Researcher: How does an antibody loop hold a surface where acidic side chains, which favor water, sit beside greasy ones, which avoid it? That is the problem at this site on DNA polymerase III subunit beta from Alphaproteobacteria, and the binder is a nanobody.

The target sequence is: MKLADVLATLKKAEPELRPHGVLHAGVFGSVARGENRHDSDIDIAVDLDDLTVLTIYDYAHVKNVVADLFDLPVDVVNRAALKPYLRDHVERELVYAF

The starting nanobody is: EVQLVESGGGLVQPGGSLRLSCAASGGTLSGYVVGWFRQAPGKEREFVAAIRWRDGSTAYADSVKGRFTISADNSKNTAYLQMNSLKPEDTAVYYCAKMYAGIIEDWGQGTLVTVSS

The predicted pose of the binder on its target:
């Protein structure tokens, strides 16, 4: 999938994602850089409401709902929980859908 | 390093009340969500209540809404869980947890609440 297609899919899904505590969602990694292969994972970073997503089960549900939007493997990361090295890397290439 | 110490558990009759405390030491809770979880014998640990320290916003499990109230006293660096109208199904070990960015960073040792006639 191209970056624009992933962003459009996420944007369309915002009303479905927001009740699960997704405040913002964006694309990073090879898709965001335009370097993805046909079998590349889709890398998505989310900003989460910390009173909606309280447990590992809540987080697992967010990952499932986001992954179900795509026919390719999806890697979902919580931006606020990333270690500084990874967060800096992700934020450098992150493109928000919403 | 913030450390959490729970207290206030005990034996209470159905319909009774207890107040649990979660005292933090070694630092501020600013930037954290503090929550209460419970684990009944043979069951998984489940969410009870949480408070965002910075603004006092709260969340509750449906099973305790209207009966339990979570609060914070910043001057004592302590979170409280007021449990009213207690039922036998509230019997569990109650744990206080400190959470940052959706990750539980620390747990207390737990305090036992038994609701029995």
């Amino acid at each position: 999938m191209k970056l624009a297609d992933v962003l459009a899919t996420l944007k369309k899904a915002e009303p479905e994602l927001r009740p699960h505590g997704v405040l913002h969602a964006g694309v990073f990694g090879s898709v965001a850089r335009g370097e993805n292969r046909h079998d590349s994972d889709i890398d998505i970073a989310v900003d989460l409401d910390d009173l909606t997503v309280l447990t590992i089960y809540d987080y697992a549900h967010v990952k499932n709902v986001v992954a179900d939007l795509f026919d390719l493997p999806v890697d979902v990361v919580n931006r606020a929980a990333l270690k500084p090295y990874l967060r800096d890397h992700v934020e450098r290439e992150l493109v928000y859908a919403f | 390093e913030v450390q959490l110490v729970e207290s206030g558990g005990g034996l209470v009759q159905p319909g009774g009340s207890l107040r649990l405390s979660c005292a933090a030491s070694g630092g501020t809770l600013s930037g954290y969500v503090v929550g209460w979880f419970r684990q009944a014998p043979g069951k998984e640990r489940e969410f009870v209540a949480a408070i965002r320290w910075r603004d006092g916003s709260t969340a509750y499990a449906d099973s305790v809404k209207g009966r339990f109230t979570i609060s914070a006293d910043n001057s004592k660096n302590t979170a409280y869980l007021q449990m009213n109208s207690l039922k036998p199904e509230d019997t569990a070990v109650y744990y206080c947890a400190k959470m940052y960015a959706g990750i539980i960073e620390d747990w207390g040792q737990g305090t036992l609440v038994t609701v029995s006639s």

Modeller: Every structure and binding effect here is a computed prediction, not a measurement. Numbering runs sequentially along each chain, without an antibody scheme. Each candidate is compared with the parent, the best design so far. The starting nanobody has no reliable pose, so its residues have no assignable contacts.

Researcher: So if I introduce R52D in the binder's CDR2 and I103M in its CDR3, does binding go down?

Modeller: Yes, it is predicted to drop, and the pose stays uncertain. One substitution reverses a charge and the other swaps a branched side chain for a flexible one, but their effects can't be separated.

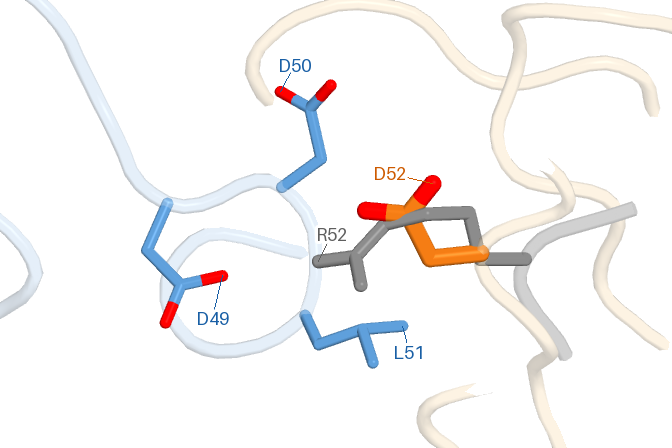
Binder R52D is shown with target D49, D50 and L51, with the old side chain in gray, the new one in orange and target residues in blue. In every panel, a dashed line is a polar contact in that particular model; a bond that most other predictions lack is treated as absent in the text.

Researcher: Would R52L alone disrupt binding to the target?

Modeller: Yes, modelled binding is weaker, again without a dependable pose. Leucine gives up arginine's charge and hydrogen bonding, which may be the cost.

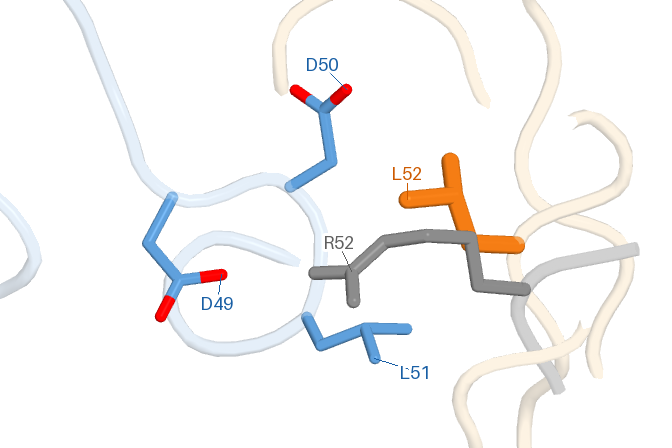
Binder R52L is shown with target D49, D50 and L51.

Researcher: Would T58S, also in CDR2, strengthen how the binder grips the target?

Modeller: No, predicted binding stays roughly where it was, and the pose is unresolved. Serine keeps the hydroxyl and drops only a methyl group. The parent is unchanged.

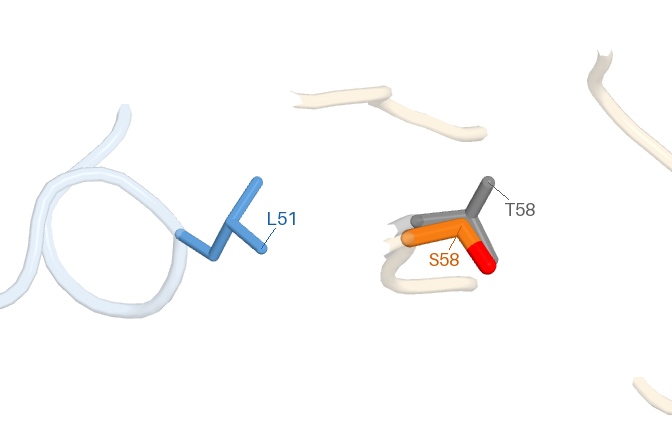
Binder T58S is shown with target L51.

Researcher: If I combine R52V with Y100F in CDR3, does binding go down?

Modeller: Yes, it drops in the prediction. Both substitutions remove polar groups, but with no trustworthy pose, contacts can't explain the loss.

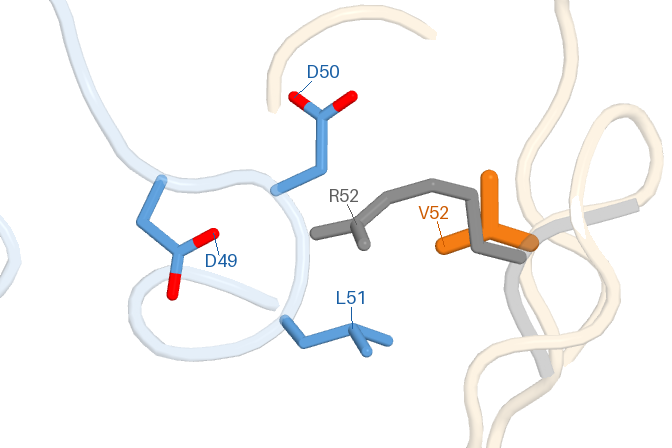
Binder R52V is shown with target D49, D50 and L51.

Researcher: Would R52L together with A101L in CDR3 disrupt binding?

Modeller: Yes, binding is expected to suffer, and no clear pose emerges. R52L is already unfavorable alone, so this says little about leucine at 101.

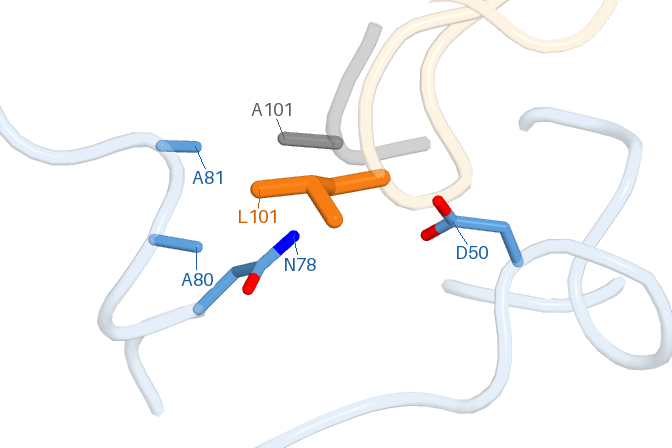
Binder A101L is shown with target D50, N78, A80 and A81.

Researcher: Would pairing R52L with S57Y, both in CDR2, strengthen the grip?

Modeller: No, it weakens the predicted grip, and placement remains doubtful. The added ring apparently fails to make up for the missing arginine.

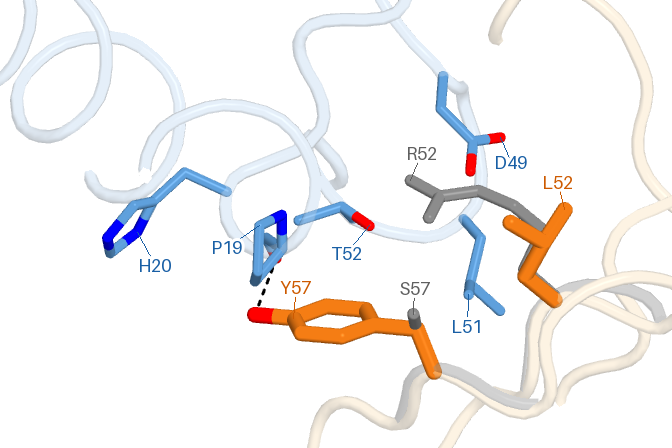
Binder R52L and S57Y are shown with target P19, H20, D49, L51 and T52, with the old binder laid onto the new pose.

Researcher: So if I introduce S57F and A101F, does binding go down?

Modeller: Yes, computed binding falls, even with R52 retained. Two added aromatic rings don't settle the pose, and neither can be blamed individually.

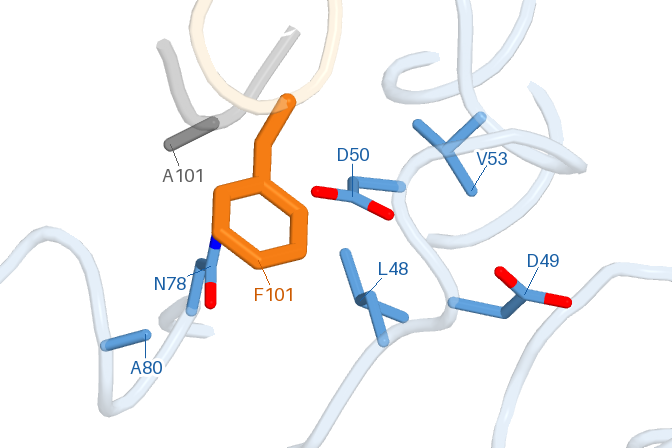
Binder A101F is shown with target L48, D49, D50, V53, N78 and A80, with the old binder laid onto the new pose.

Researcher: Would V33A in CDR1, along with I103M, disrupt binding?

Modeller: Yes, the prediction is for weaker binding, with no firm pose to explain it. I103M has now appeared in two weaker candidates, but never alone.

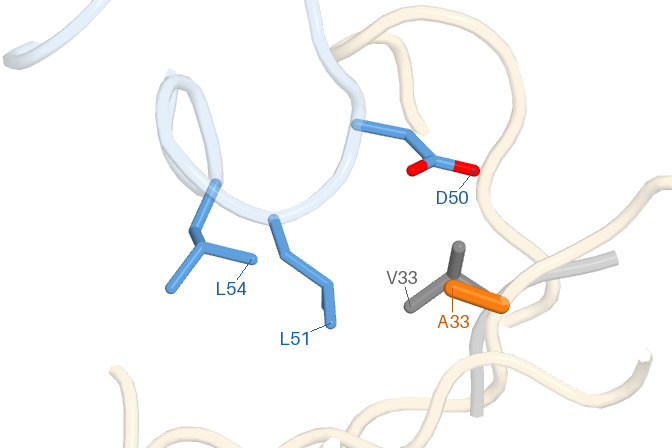
Binder V33A is shown with target D50, L51 and L54.

Researcher: Would G102Y and I104V, both in CDR3, strengthen the grip?

Modeller: Yes, predicted binding strengthens greatly, and this candidate becomes the parent. There is now a defined pose, with binder Y102 lying against target V53, L54, T55, I56 and Y59, where a loop meets a helix. V104 makes no consistent contact. Tyrosine offers a broad ring to this largely hydrophobic patch, where glycine has no side chain to offer. That makes it the likelier contributor, although the two substitutions arrive together.

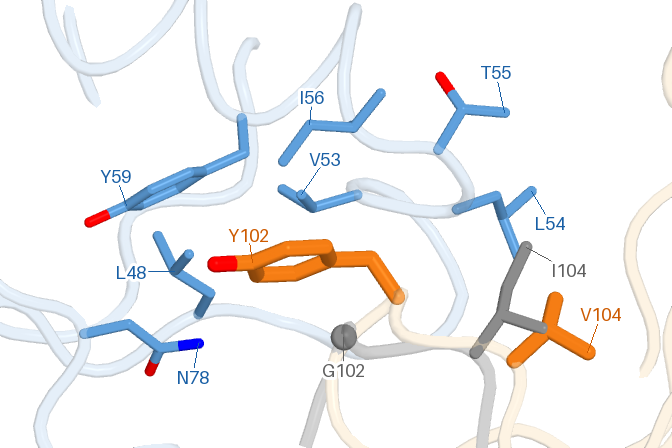
Binder G102Y and I104V are shown with target L48, V53, L54, T55, I56, Y59 and N78.

Researcher: What does binder R52 touch in this parent?

Modeller: It forms salt bridges with target D49 and D50 and rests against L51, all in a loop.

Researcher: So if I introduce R52K there, plus Y102D at the ring covering the hydrophobic patch, does binding go down?

Modeller: Yes, it drops sharply in the prediction, and the pose becomes unreliable. Aspartate would put a charge against greasy residues, while lysine reshapes the positive group. Either could be responsible.

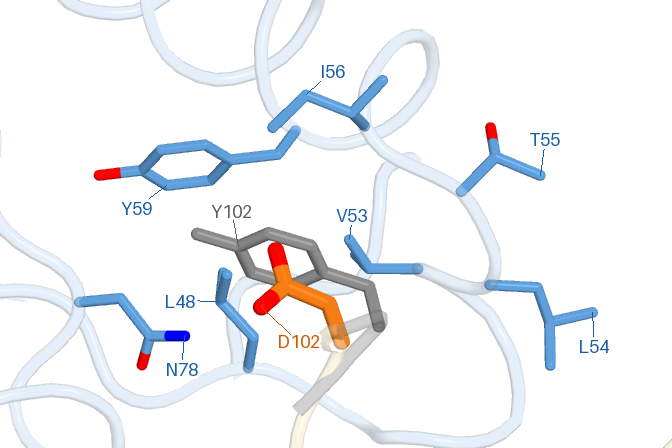
Binder Y102D is shown with target L48, V53, L54, T55, I56, Y59 and N78, with the variant laid onto the earlier design's pose.

Researcher: Would R52S and Y102G, replacing those same salt-bridging and ring-bearing residues, disrupt binding?

Modeller: Yes, modelled binding is severely disrupted, with no credible pose. Serine is short and uncharged, and glycine leaves the patch uncovered, so both sets of contacts probably go. V104 is still present and can't preserve the pose without them.

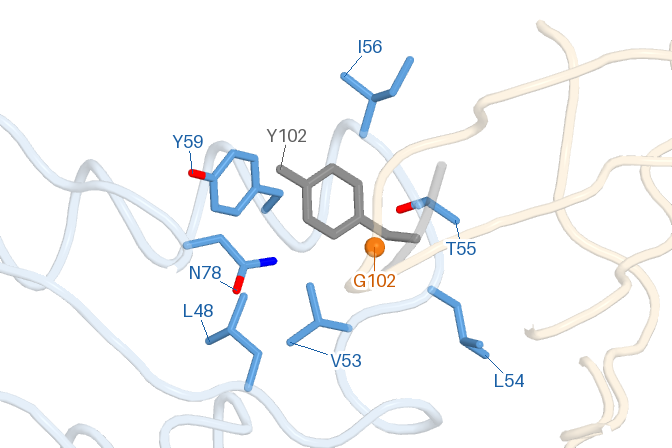
Binder Y102G is shown with target L48, V53, L54, T55, I56, Y59 and N78.

Researcher: Would R52K by itself, at the position facing target D49 and D50, strengthen the grip?

Modeller: No, it greatly weakens the predicted grip, and the pose is lost. Positive charge alone seems insufficient. Arginine's flat guanidinium group can donate hydrogen bonds across two carboxylates, which lysine's compact amine may not manage. This also means the earlier double substitution can't establish what Y102D costs.

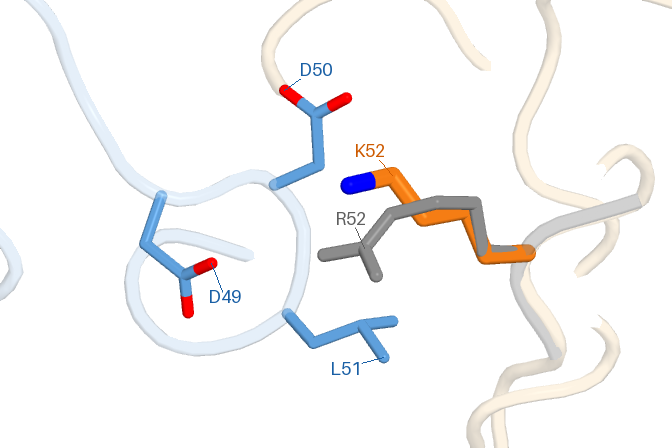
Binder R52K is shown with target D49, D50 and L51.

Researcher: Binder A59, in CDR2, sits against target L51. If I introduce A59L, does binding go down?

Modeller: Yes, it is predicted to drop. The leucine only grazes target L51 and L54, although binder A50 gains contact with L54. The larger side chain may shift the fit instead of filling a gap.

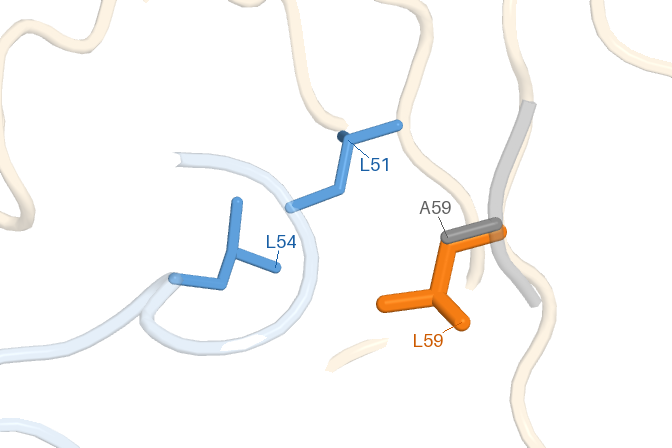
Binder A59L is shown with target L51 and L54.

Researcher: Would R52A, at the residue contacting target D49, D50 and L51, disrupt binding?

Modeller: Yes, computed binding is far weaker, and no dependable pose remains. A methyl group can't form salt bridges. Together with the lysine result, this suggests that both arginine's charge and its shape matter.

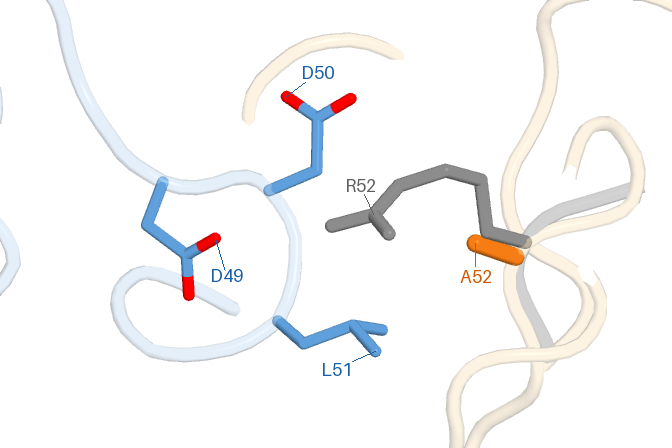
Binder R52A is shown with target D49, D50 and L51.

Researcher: Binder A101 only brushes target N78. Would A101T strengthen the grip?

Modeller: Yes, it strengthens predicted binding by a large margin, making this the new parent. T101 nestles against target L48 and D50. Binder Y102 gains a backbone-to-backbone hydrogen bond with target V53 and a hydrogen bond to N78, while giving up its packing on V53 and L54. Binder A59 also loses contact with target L51.

Threonine's small, branched side chain probably fills a little space and reseats CDR3 for those hydrogen bonds. Leucine and phenylalanine here may be too bulky, but they appear only alongside other substitutions, on the starting sequence.

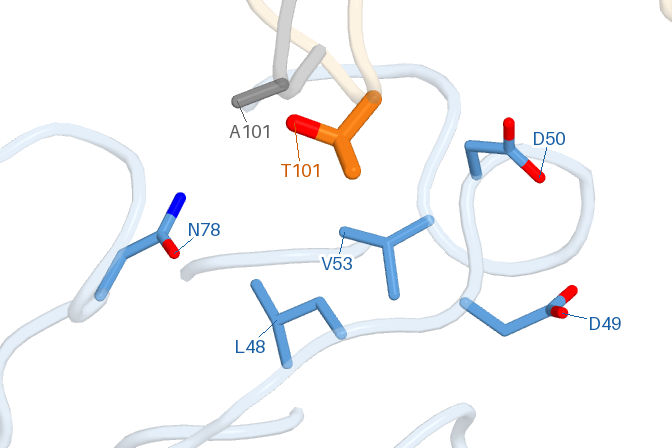
Binder A101T is shown with target L48, D49, D50, V53 and N78.

Researcher: Binder Y100 now rests on target A80, and Y102 adds its two hydrogen bonds to packing on T55, I56 and Y59. If I introduce Y100S and Y102I, does binding go down?

Modeller: Yes, it drops steeply in the prediction, and the pose turns uncertain. Serine offers little packing surface, and isoleucine, though hydrophobic, lacks tyrosine's flat ring and hydroxyl. Either loss could explain the result.

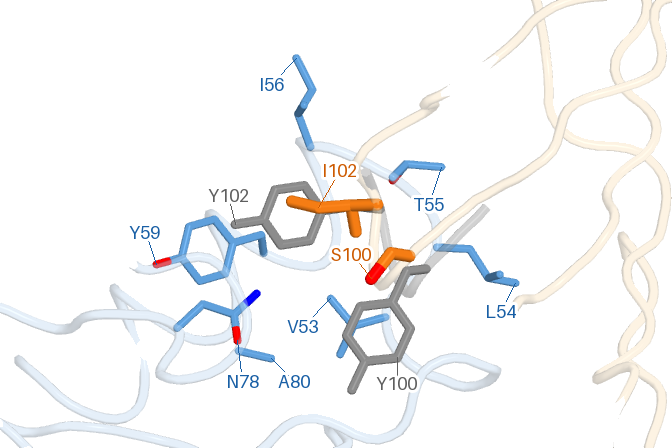
Binder Y102I and Y100S are shown with target V53, L54, T55, I56, Y59, N78 and A80.

Researcher: Binder V33 lies against target D50 and L51, and R52 still pairs with D49 and D50. Would V33P with R52L disrupt binding?

Modeller: Yes, expected binding is much weaker, with no convincing pose. Leucine can't make the salt bridges, which may be explanation enough. Proline could also distort the backbone, but its effect isn't isolated.

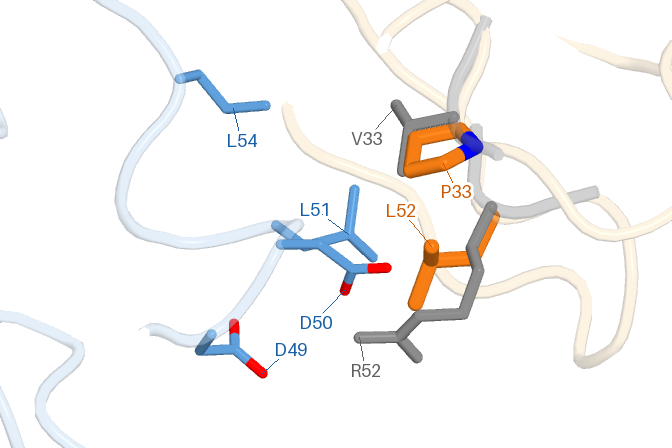
Binder R52L and V33P are shown with target D49, D50, L51 and L54, with the variant laid onto the earlier design's pose.

Researcher: Which design is best overall?

Modeller: The one carrying A101T, G102Y and I104V. It is predicted to bind far better than the start, though its modelled interface is only moderately confident.

Its sequence is: EVQLVESGGGLVQPGGSLRLSCAASGGTLSGYVVGWFRQAPGKEREFVAAIRWRDGSTAYADSVKGRFTISADNSKNTAYLQMNSLKPEDTAVYYCAKMYTYIVEDWGQGTLVTVSS

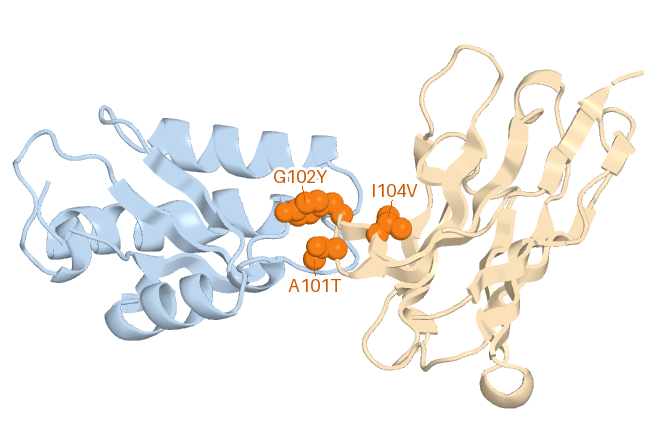
The whole final complex is shown with the target in pale blue, the binder in pale orange and the side chains that differ from the start as orange spheres.

Researcher: What does this target want from a binder?

Modeller: The predictions favor arginine at binder position 52, facing target D49 and D50. In CDR3 they favor a small, branched threonine at 101, against target L48 and D50. Beside it they favor tyrosine at 102, packing on target T55, I56 and Y59 and hydrogen bonding to N78 and the V53 backbone. The evidence is most direct for 52 and 101, since 102 never changes alone.

Mostly hydrophobic contacts surround these. Binder V33 meets target D50 and L51, while binder F47, A50 and M99 gather around target L54. Binder Y100 and I103 cover target A80 and A81, and framework E44 hydrogen bonds to target Y57. Their individual contributions are untested.

The predictions argue against replacing binder R52, even with lysine, against enlarging binder A59 to leucine and, less conclusively, against removing the ring at 102. They favor hydrophobic bulk only where it fits the target's greasy surface, with arginine kept opposite the acidic pair.